The binder covers a mostly helical surface of a DNA-binding HxlR family transcriptional regulator from Mucilaginibacter. Leucine, isoleucine and valine side chains form a nonpolar patch there, accompanied by polar and positively charged residues. All structures and effects on binding described here come from computation, not experiment.

The target sequence is: MKIIGNRTASCNQNDLALQDTIYIISSKWKLRIIKSICVGNIRFTEIEKSLTGITKRTLSKELKELEINQLVTRNAYPDQPSKAEYKLASYAKTMIPMINEMVRWGIEHRQMIIKRQKTA

The starting design, an 86-residue minibinder, is: SKEEVLEEFERAVRSMSREELKKVLKELADIPNEVFSFPAALLYASADDMSDDELKRQLIRMVVIQSGGDDELLEEVREVFKEVLS

Binder helix 3 lays F38, L42 and L43 against nonpolar target residues including L31, I34, L88 and I96, while helix 4 sets I65 against target N100, V103 and R104. Each variant mutates the working design, the best binder so far.

The first variant, G69A, alters a helix 4 glycine that grazes target I107 and Q111. Predicted affinity is essentially unchanged. Alanine packs against I107 and makes a backbone hydrogen bond to Q111, but these contacts seem to add little, and glycine stays.

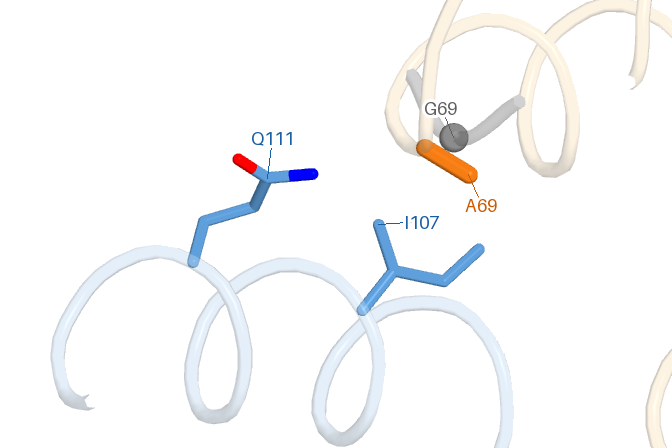
G69A beside target I107 and Q111, with the old side chain gray, the new one orange and target residues blue. These views use one predicted model apiece and draw its polar contacts as dashes; the text follows the consensus of the predictions, so the two can differ.

In helix 2, A29S replaces an alanine in faint contact with target K35 and V39. The calculation shows no preference. Serine touches both just as lightly, and the starting design stands.

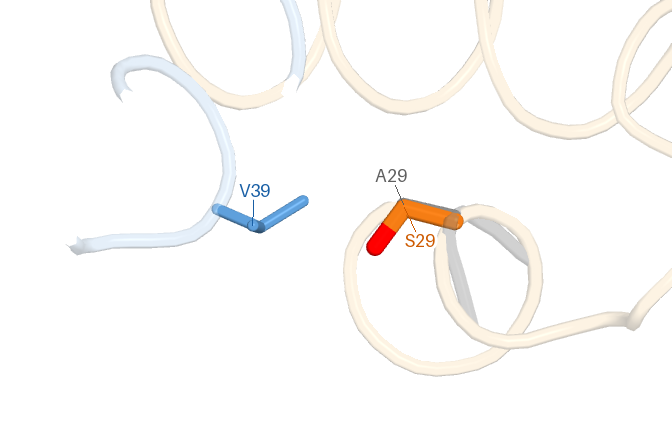
A29S beside target V39.

The next variant pairs R61E with G68S in helix 4. Binder R61 brushes target N100, and G68 makes a backbone hydrogen bond to target Q111. The pair is predicted to strengthen binding and enters the working design. E61 forms a salt bridge with target R104, while binder M50 and Q66 gain packing on target K93 and V103, respectively. Backbone hydrogen bonds from binder positions 49 and 68 disappear. Reversing a charge near a target arginine plausibly helps, although neither mutation is tested alone.

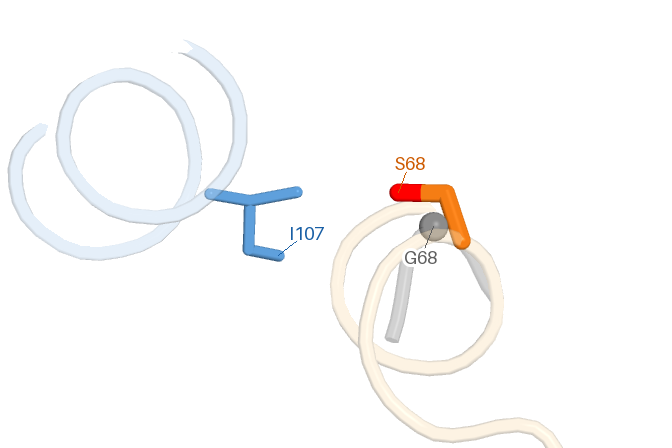
G68S beside target I107.

L42I and S68M change a leucine resting on target L88 and I96 and a serine skimming target I107 and Q111. Predicted binding holds level, so neither is kept. I42 contacts target K93 and I96, and M68 reaches I107, but binder V35 leaves target V103. Gains and losses may cancel.

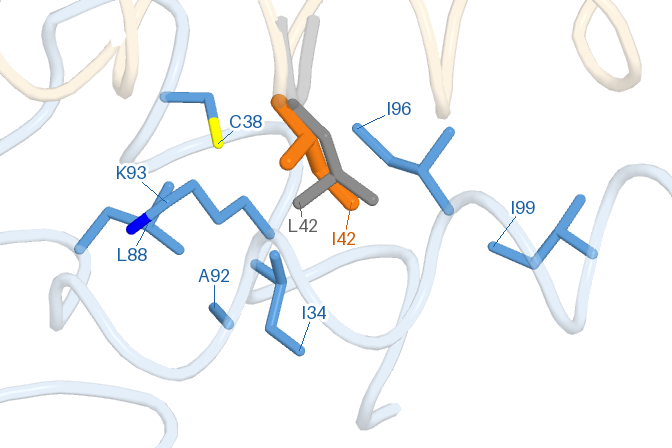
L42I among target residues including L88, K93 and I96.

V35E and I65Y replace two residues that pack against target V103, with I65 also covering target N100 and R104. Predicted affinity decreases sharply. E35 forms a salt bridge with target R110, yet both positions lose V103, Y65 retains only R104, and binder S46 and M50 lose target K93. The salt bridge probably cannot repay the lost packing.

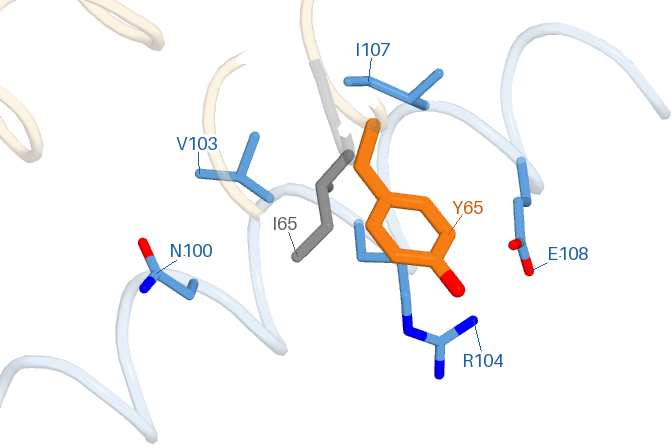
I65Y with nearby target residues, including N100, V103 and R104.

P39I changes a helix 3 proline lying on target I99, and its partner I65E changes the isoleucine on target N100, V103 and R104. The calculation rates the pair about equal to the working design, which stays. I39 keeps the I99 contact, whereas E65 scarcely reaches R104. Either the packing of I65 is dispensable or I39 compensates for its loss.

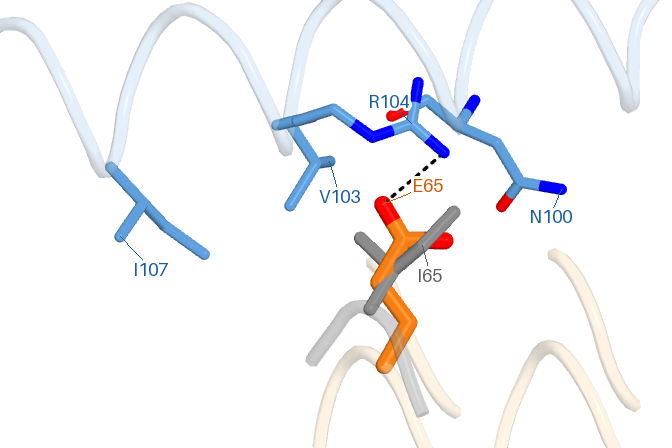
I65E with target N100, V103, R104 and I107.

A41I enlarges a helix 3 alanine that lightly touches target K35, C38 and V39. It is predicted to destabilize the complex greatly. Isoleucine packs against C38 and V39, but binder A45 loses target L88. The branched side chain may wedge the helix away from the surface.

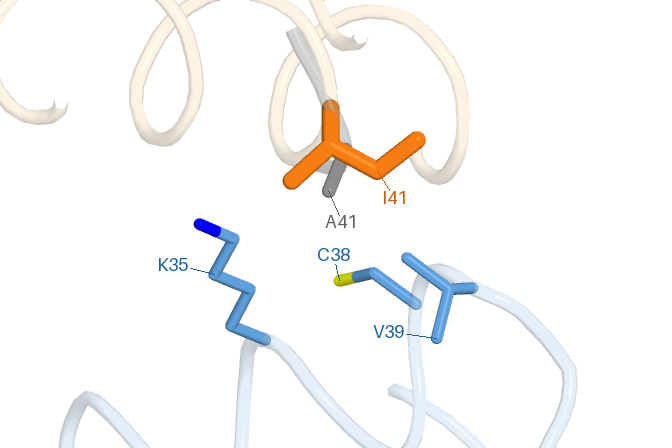
A41I facing target K35, C38 and V39.

S37Q and Q66E alter a serine hydrogen-bonded to target K35 and a glutamine lying against target V103. This variant is strongly disfavored by the calculation. Both new residues make only glancing contact, and binder M50 loses target K93, although binder D49 regains its backbone bond there. The lost serine bond or a charge placed near nonpolar V103 could be responsible.

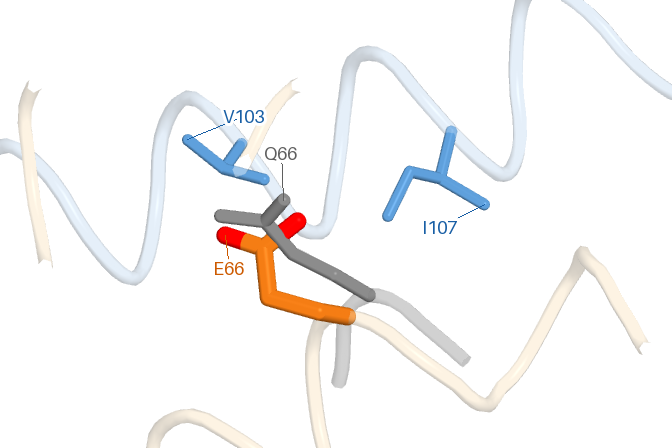
Q66E near target V103 and I107.

L42Y and E61I replace the leucine on target L88 and I96 and the glutamate paired with target R104. Predicted affinity decreases steeply. The binder cannot be placed reliably, so no contacts explain the result, though crowding by tyrosine and removal of the salt bridge are both plausible.

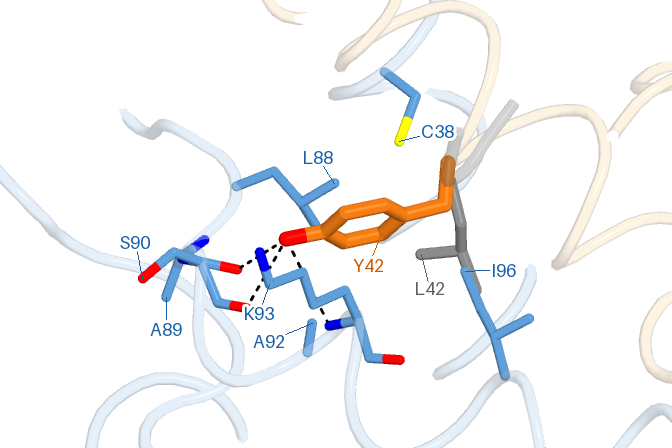
L42Y among target residues including C38, L88 and I96.

F38I trims a helix 3 phenylalanine that contacts target L31, I34, K35 and I99. The mutation is predicted to stabilize the complex and is carried forward. Isoleucine keeps only L31 and K35, but binder E34 gains packing and a salt bridge with target R32, and binder A41 settles against K35. A smaller side chain may let its neighbors approach more closely.

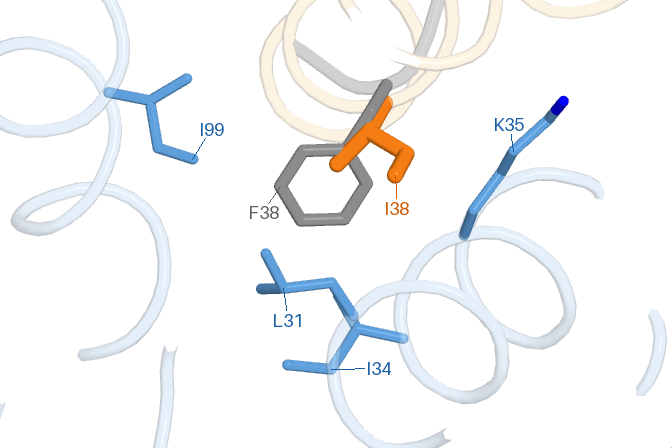
F38I with target L31, I34, K35 and I99.

A29R, at the alanine grazing target K35 and V39, comes with Q66E, at the glutamine on target V103. Together they are predicted to weaken binding markedly. R29 packs against V39 and E66 retains V103, but binder A41 loses target K35 and C38, and binder L42 loses target M95. Q66E is common to two large losses, which casts suspicion on it without isolating it.

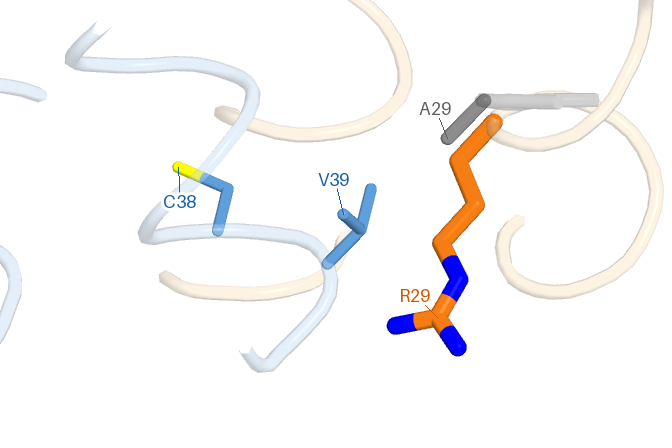
A29R beside target C38 and V39.

P39M and I65Q revisit the proline on target I99 and the isoleucine on target N100, V103 and R104. Predicted affinity hardly moves, and neither is adopted. M39 adds contact with N100, and Q65 hydrogen-bonds to N100 and R104. Binder V35 loses V103, however, and binder A41 and L42 lose target C38, perhaps offsetting the new bonds.

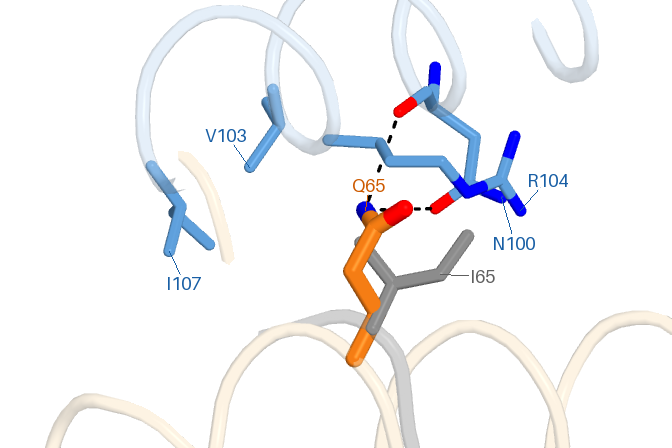
I65Q with target N100, V103, R104 and I107.

In the working design, L42 now touches target I34, C38, L88, M95 and I96, and binder S46 leans on target K93. Combining L42Y with S46A is heavily disfavored by the calculation, and no dependable bound arrangement emerges. Since both tyrosine variants behave this way, the ring is probably too large for the site, although each carries another mutation.

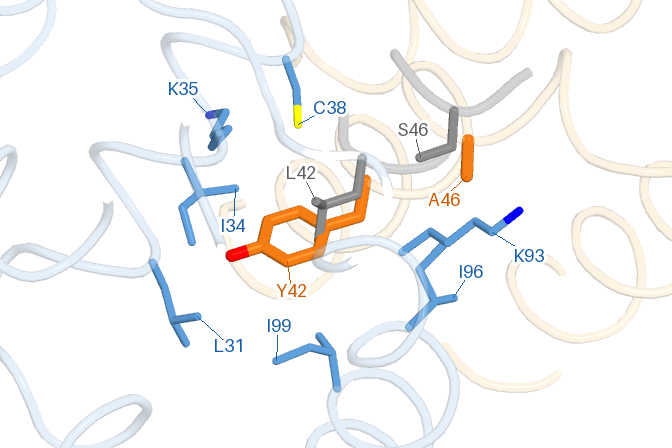
L42Y and S46A with target residues including I34, C38, K93 and I96.

P39L and Q58T change the proline on target I99 and a helix 4 glutamine that brushes target I96 and N100. Predicted affinity increases, and both join the working design. L39 spans I96, I99 and N100, while T58 only grazes I96. Binder E61 and Q66 gain hydrogen bonds to N100, and binder A29 gains one to target K35, although some packing elsewhere is lost. Leucine may fit this patch especially well, but its share is uncertain: isoleucine and methionine, with other partners, bring no net gain.

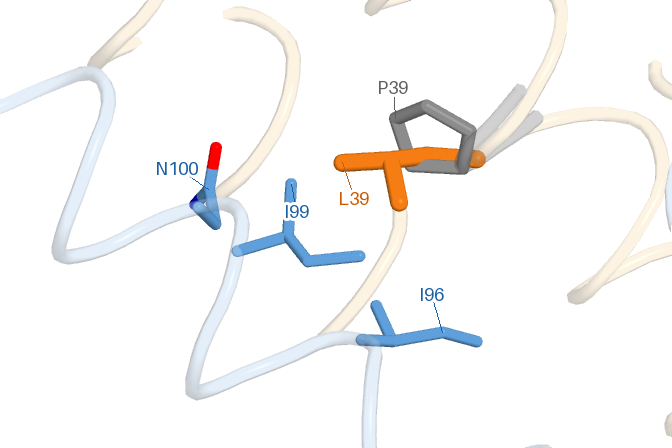
P39L against target I96, I99 and N100.

S68A removes the hydroxyl from a serine skimming target I107 and Q111. The calculation is indifferent, and serine remains. Alanine just reaches Q111, consistent with a peripheral position.

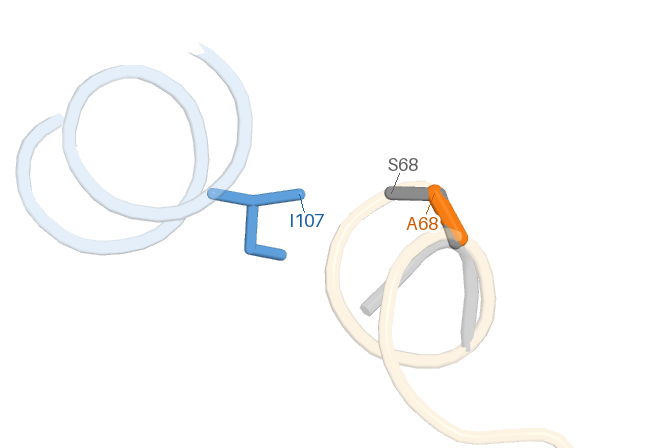
S68A beside target I107.

L42M replaces the leucine now nestled among target I34, C38, L88, A92 and I96. Predicted binding is much the same, so leucine is retained. Methionine preserves all these contacts except L88, presumably because it is flexible, nonpolar and similar in size.

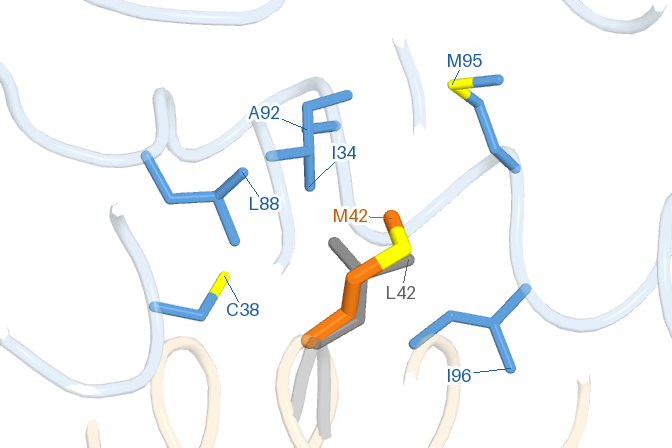
L42M among target residues including I34, C38, A92 and I96.

S46D and M50G alter a helix 3 serine and a loop methionine, both packed against target K93. The pair is predicted to weaken binding. D46 adds a salt bridge to K93, but G50 makes no lasting contact, binder L42 loses target C38, and binder E61 loses its bond to target N100. Lost packing and a looser loop may outweigh the charge pair.

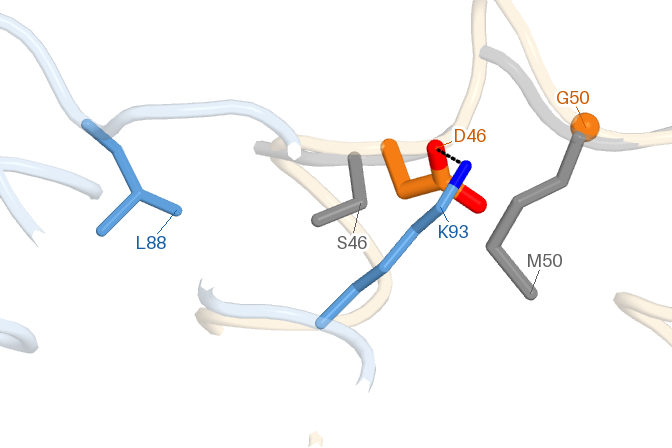
S46D and M50G near target L88 and K93.

The best design overall carries F38I, P39L, Q58T, R61E and G68S. It has a confidently modelled interface and is strongly favored over the start by the calculation.

Its sequence is: SKEEVLEEFERAVRSMSREELKKVLKELADIPNEVFSILAALLYASADDMSDDELKRTLIEMVVIQSSGDDELLEEVREVFKEVLS

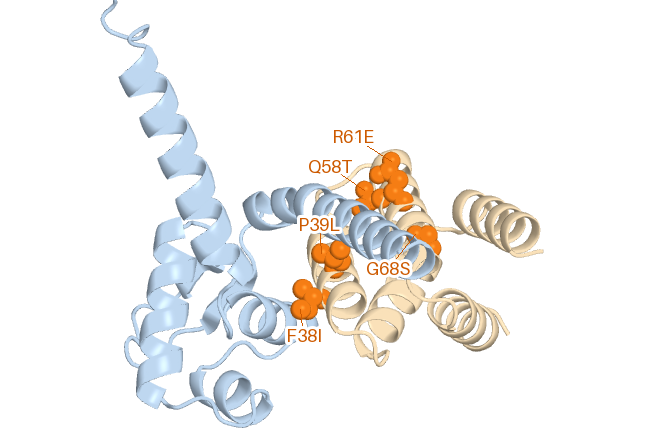
The final complex, with the target pale blue, the binder pale orange and side chains that differ from the start as orange spheres.

Against this target, the predictions favor a core of medium-sized aliphatic side chains on binder helix 3: I38 against target L31 and K35, L39 across target I96, I99 and N100, and L42 and L43 around target I96. Binder position 41 is best left small, and position 42 tolerates methionine and apparently isoleucine. Around this core, the favored design offers polar partners: E34 for target R32, S37 for target K35, and E61 and Q66 for target N100. The earlier salt bridge from E61 to target R104 is absent from the final model. Binder S46 and M50 cover target K93, and binder I65 lies on target N100 and R104.

The predictions argue against isoleucine at binder position 41 and prefer it to phenylalanine at 38. On the less direct evidence of paired mutations, they also discourage L42Y, Q66E, V35E with I65Y, and S46D with M50G. The last two pairs suggest that a new salt bridge is a poor trade for established packing.